# Side-chain changes in a minibinder against a putative quinol monooxygenase

A proline, set in a loop between a helical stretch and a β-strand, is the landmark of this site on a putative quinol monooxygenase from Acetobacter sicerae. The binder is an 83-residue miniprotein. All structures and effects described here come from prediction rather than measurement, and real binding may differ.

Target sequence: MSQIEVVAIVKVKPGKGDEAAAAMKACVVPSRAEATNHAYTPFRDLDAPETLVFIERWESRQALQDHLETSHFKNMAAILEPLLATPIEIHILQPV

Starting binder sequence: GLSKKELKKRIKEVKKEEKELVDEKLRRMGLIEEGEEVDEEEFERNSFVTVYEHEILVIFIYPTPEGLYLFLYEFPINPDALQ

Folding the sequences together gives this model.
Amino acid sequence: MSQIEVVAIVKVKPGKGDEAAAAMKACVVPSRAEATNHAYTPFRDLDAPETLVFIERWESRQALQDHLETSHFKNMAAILEPLLATPIEIHILQPV
Amino acid sequence: GLSKKELKKRIKEVKKEEKELVDEKLRRMGLIEEGEEVDEEEFERNSFVTVYEHEILVIFIYPTPEGLYLFLYEFPINPDALQ
Repeated sequence: MSQIEVVAIVKVKPGKGDEAAAAMKACVVPSRAEATNHAYTPFRDLDAPETLVFIERWESRQALQDHLETSHFKNMAAILEPLLATPIEIHILQPV
Repeated sequence: GLSKKELKKRIKEVKKEEKELVDEKLRRMGLIEEGEEVDEEEFERNSFVTVYEHEILVIFIYPTPEGLYLFLYEFPINPDALQ
């Protein structure tokens, strides 16, 4: 198994959904420009507007780790931090 | 700003403070019991520190059977600058 699918769940404080979405959107282009990225897309839960989700595909667990250390991720993380209701939840997945 | 030596000292202070926040948050989430704390060696291994603008950003990854939790904390480089 070489590639991994990733789901990152971003739950924010009441009323902070738009700010979180904007921060997540701003991270898309630079993340997709990483050589090891194959998909990187933010979504908003239709029934829970303070729950946002990244659906991602990376070449490896190391690729995801490297992504977390980029300046564009850290910039987004700094913006998201005061908005979070709970810690970001990350699931590293394979197809069944 | 801070000299290299002063910044290293500040990061050490921040990591101690971060660990207390992480332990307390994990207790409130029910992921560890009251009176328990994250193992010090695991905390150091899964903690990532960087300087962003005039803040110290710390990222800690806590694995569970259900997935990973990514904790994010910001600390001022100079705690007295907000006087």

In the starting complex, the binder's third strand pairs with the target strand, with backbone hydrogen bonds from binder L68 and L70 to target I90 and I88, respectively. Binder K25, M29, Y69 and F71 surround the proline, P87, while binder T50, Y52 and L57 meet the target helix from K74 to A78. Each mutant is compared with its parent, the best design so far, and all mutations are in the binder.

(1) F48Y, in the first strand, is predicted to be deleterious. The phenylalanine only grazes target Q65 and E69, and with tyrosine the binder cannot be placed reliably. The added hydroxyl may be hard to accommodate, but the contacts cannot establish this.

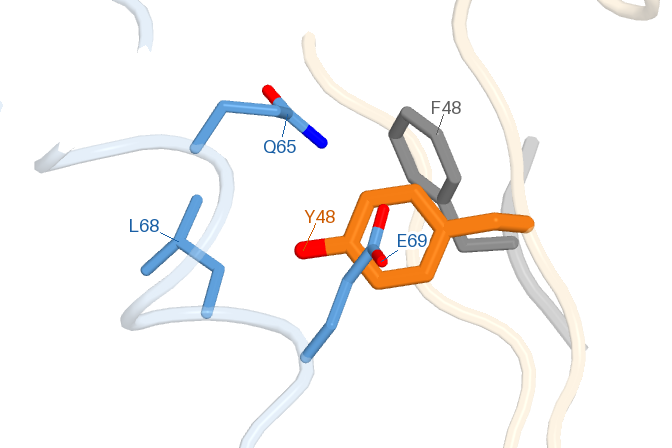
F48Y, with the old side chain in gray, the new one in orange and target Q65, L68 and E69 in blue. Each close-up shows one of several predicted models, with close polar atoms joined by dashes; the description keeps to bonds found in a majority of the models.

(2) K25Q+G67K is predicted to stabilize the complex and becomes the parent. In the third strand, a glycine that hardly reaches the target gives way to a lysine that lies against target E89 and H91 and forms a salt bridge with E89. In the first helix, Q25 largely withdraws from target P87. Binder E66 loses its hydrogen bond to target H91, while binder E74 gains one to target E81. The salt bridge is a plausible cause, although this mutant cannot separate the two mutations.

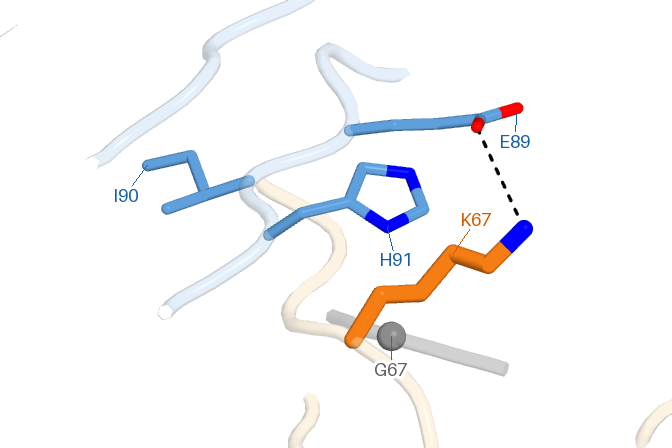
G67K beside target E89, I90 and H91.

(3) Y73F, in the third strand, is predicted to be neutral, and the parent stays. Either ring makes only marginal contact with target E81, so the hydroxyl appears to contribute little.

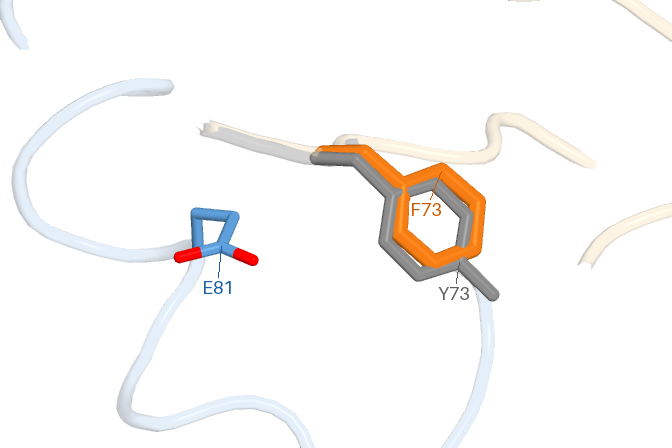
Y73F near target E81.

(4) With V49A+L70A, predicted binding is much weaker, and no dependable arrangement of the complex emerges. First-strand V49 scarcely meets target K74, whereas L70 rests on target L68, F73 and I90. Removing the leucine from this hydrophobic patch is the likelier cause, though the valine may support the binder's fold.

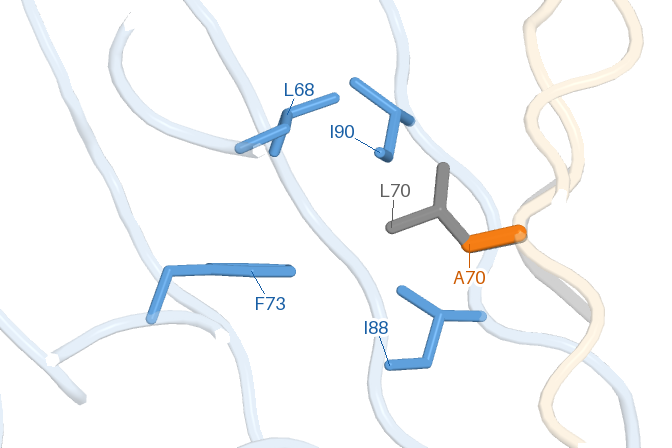
L70A with target L68, F73, I88 and I90.

(5) F71Q+L72K, in the third strand, is predicted to be strongly deleterious. In the parent, F71 covers target P87 and L72 sits among target A77, E81 and L84; the mutant's placement is uncertain. Burying polar groups here is probably costly, even with a glutamate nearby, but neither mutation can be singled out.

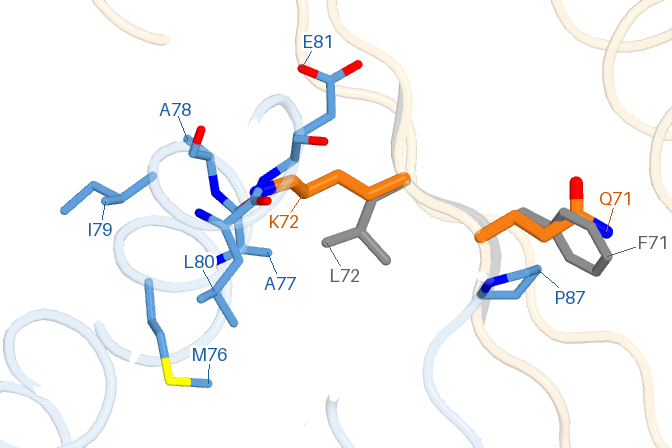
F71Q+L72K laid onto the parent's pose, with target M76 through E81 and P87.

(6) L70I is predicted to destabilize the complex. Isoleucine keeps the backbone bond to target I88 and the contacts with target L68 and I90, but both it and binder I59 lose target F73. Branching nearer the backbone seems to fit this patch less well, despite similar hydrophobicity.

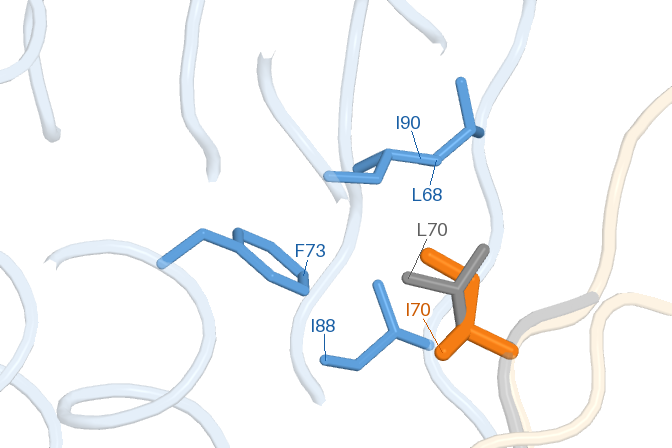
L70I among target L68, F73, I88 and I90.

(7) E74F, in the third strand, leaves predicted binding essentially unchanged and is not kept. The ring removes a negative charge near target E81 and adds contact with target A77. However, the backbone hydrogen bond to E81 disappears, and binder L57 loses target A77 and A78. The gains and losses may cancel.

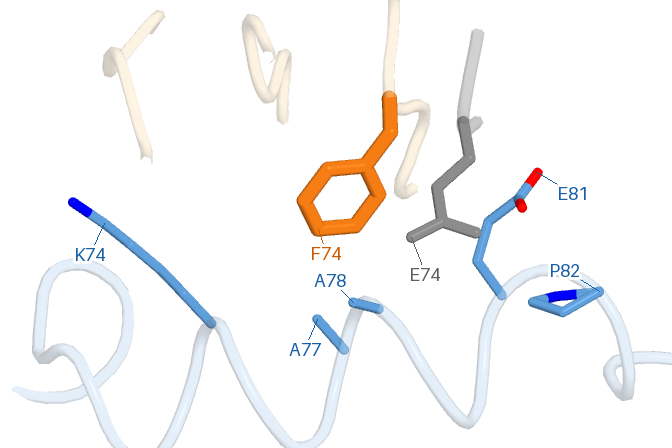
E74F with target K74, A77, A78, E81 and P82.

(8) E66H, in the loop before the third strand, is predicted to be neutral and is set aside. Both residues merely brush target H91, which suggests a peripheral position.

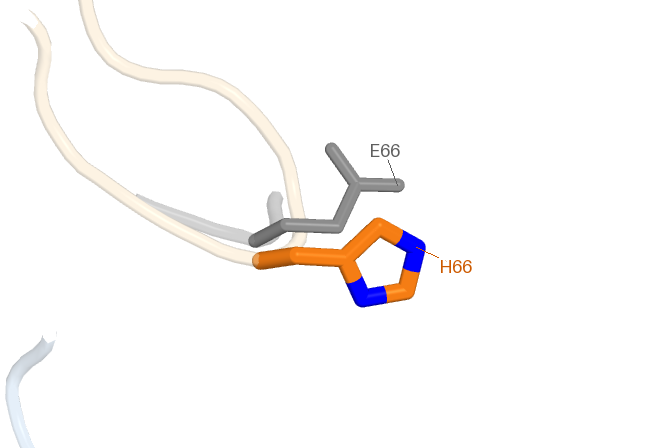
E66H, with no target residue close enough to be drawn.

(9) Predicted binding is weaker for L68V. The leucine lies against target I90 and bonds to its backbone, whereas the valine mutant has no well-defined binding mode. Valine generally suits strands, but may be too short to preserve this packing.

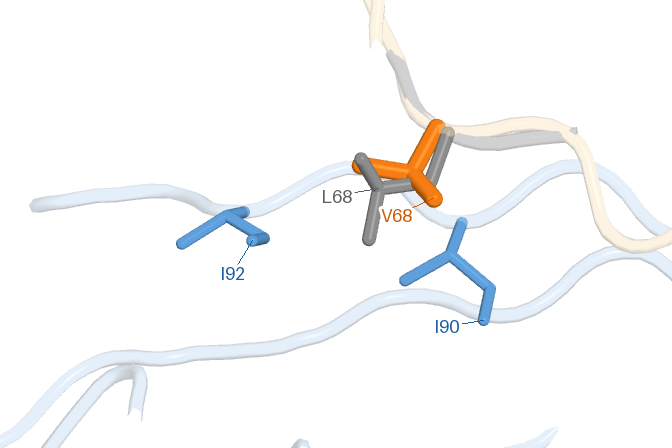
L68V beside target I90 and I92.

(10) K67G, which restores the starting glycine, is predicted to be deleterious. The salt bridge to target E89 and the close contact with target H91 are lost, and the returning hydrogen bond from binder E66 to H91 does not compensate. Because Q25 remains, this mutant isolates a contribution from the lysine.

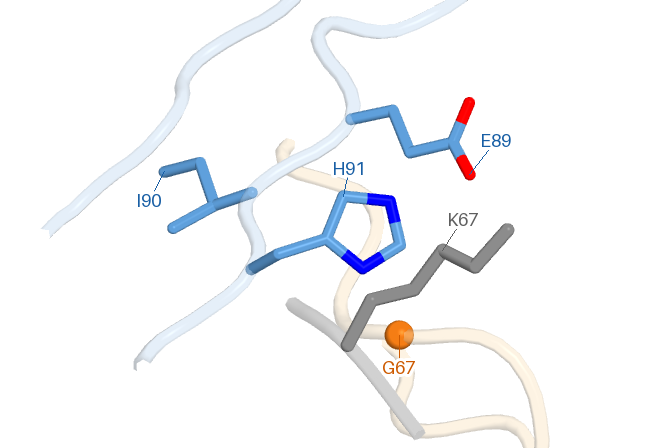
K67G with target E89, I90 and H91.

(11) L68F+L72M is predicted to destabilize the complex. F68 retains target I90 and reaches I92, while M72 exchanges target E81 for I88. Elsewhere, binder I59 loses target F73 and binder L70 loses target L68. The new shapes may disturb neighbouring packing, though their separate effects are unknown.

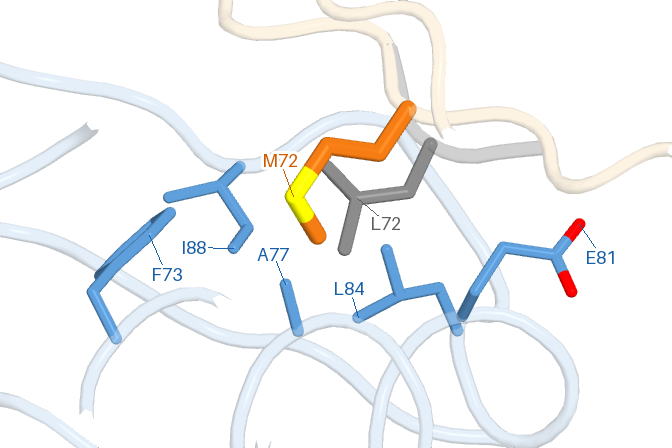
L72M among target F73, A77, E81, L84 and I88.

(12) Y73R is predicted to be beneficial and is carried forward. Like tyrosine, arginine only skims target E81, and the sole new contact is between binder Q25 and target P87, which also appears with the neutral Y73F. The contacts therefore do not explain the gain, though longer-range attraction to the glutamate is possible.

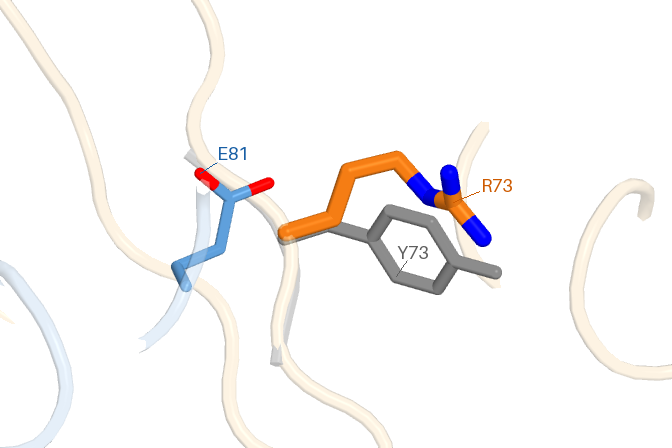
Y73R near target E81.

(13) For L72F, predicted binding is far weaker. The ring keeps target A77, E81 and L84 and adds L80 and I88, but binder Y52 and L57 lose their hold on target A78, and L57 also on A77. The extra bulk may wedge the binder away from this part of the helix, despite new contacts with target K74.

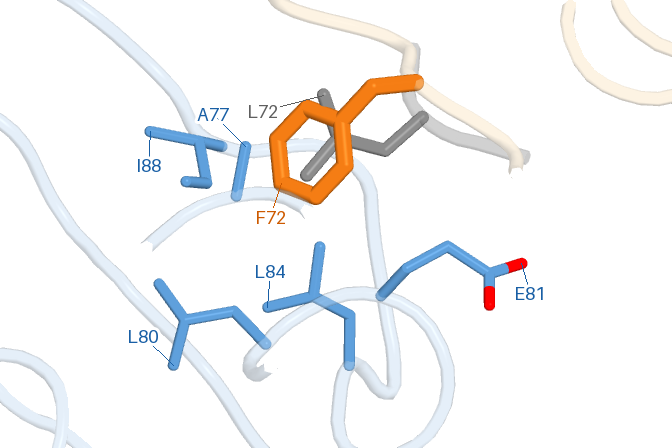
L72F with target A77, L80, E81, L84 and I88.

(14) L68F+L72I is predicted to be deleterious. F68 keeps its backbone bond but shifts its packing from target I90 to I92, while I72 meets the same partners as leucine. Binder L57 loses target A77, and binder L70 loses target L68. L68F is shared with mutant 11 and may contribute, but neither mutant tests it alone.

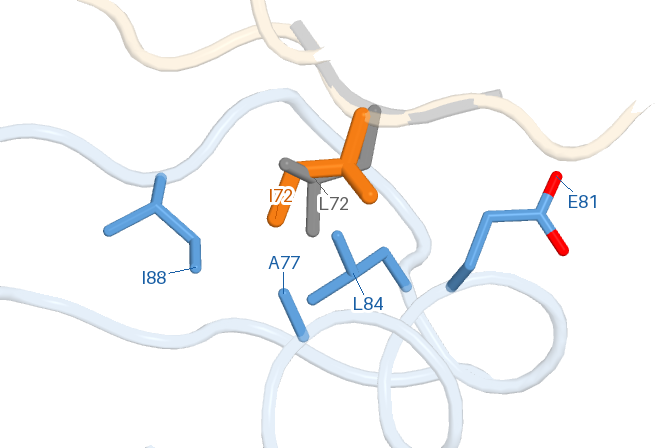
L72I among target A77, E81, L84 and I88.

(15) F71W is predicted to destabilize the complex severely. Tryptophan still lies over target P87, and the only contact lost, between binder L70 and target L68, is also lost with the neutral Y73F. The larger ring may crowd its neighbours, but the contacts do not account for so large an effect.

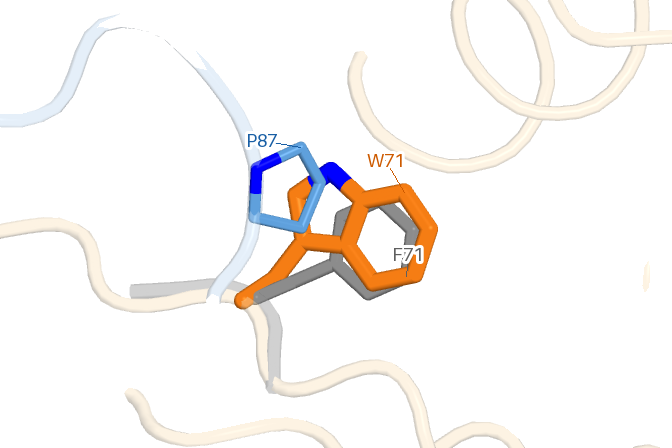
F71W beside target P87.

(16) With E74L, predicted binding is much stronger, and the mutation is kept. Leucine preserves the contacts with target A78 and E81 and the backbone hydrogen bond to E81, while binder L57 gains target K74. Relief of repulsion between the glutamates probably helps. Yet E74F also removes the charge and is neutral, albeit in an earlier parent, so leucine's advantage may lie in leaving the surrounding contacts intact.

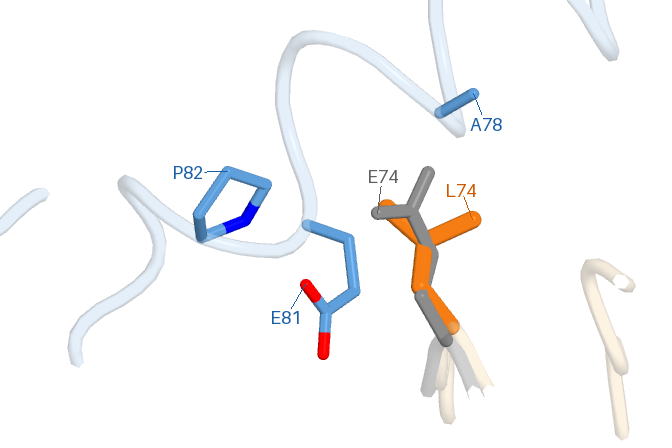
E74L with target A78, E81 and P82.

The best design is K25Q+G67K+Y73R+E74L. Its interface is confidently modelled, and its predicted binding is much stronger than that of the starting binder.

Final binder sequence: GLSKKELKKRIKEVKKEEKELVDEQLRRMGLIEEGEEVDEEEFERNSFVTVYEHEILVIFIYPTPEKLYLFLRLFPINPDALQ

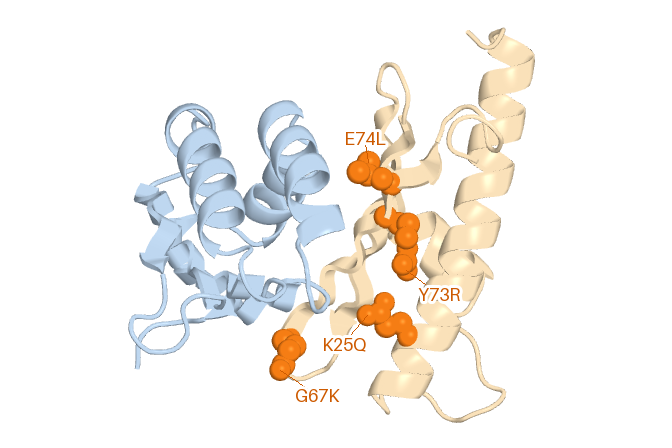
The final complex, with the target in pale blue, the binder in pale orange and side chains that differ from the start as orange spheres.

The predictions favor a binder strand that pairs with target I88 and I90 and carries closely fitted hydrophobic side chains. Leucine is preferred at binder position 68 against target I90, at 70 against target L68, F73 and I90, and at 72 against target A77, E81 and L84. Phenylalanine is preferred at 71, over target P87. In the final model, binder F48, T50, Y52, L57, I59 and I61 extend the interface across the target's helical surface.

Near the target's glutamates, the predictions favor lysine at binder position 67 to pair with E89, and arginine at 73 and an uncharged leucine at 74 near E81. They argue against an acidic residue at 74, tyrosine at 48, isoleucine at 70, valine at 68 and larger aromatic side chains at 71 or 72. The double mutants also caution against truncating position 70 or making 71 and 72 polar. At the centre of this site, shape appears to matter as much as hydrophobicity.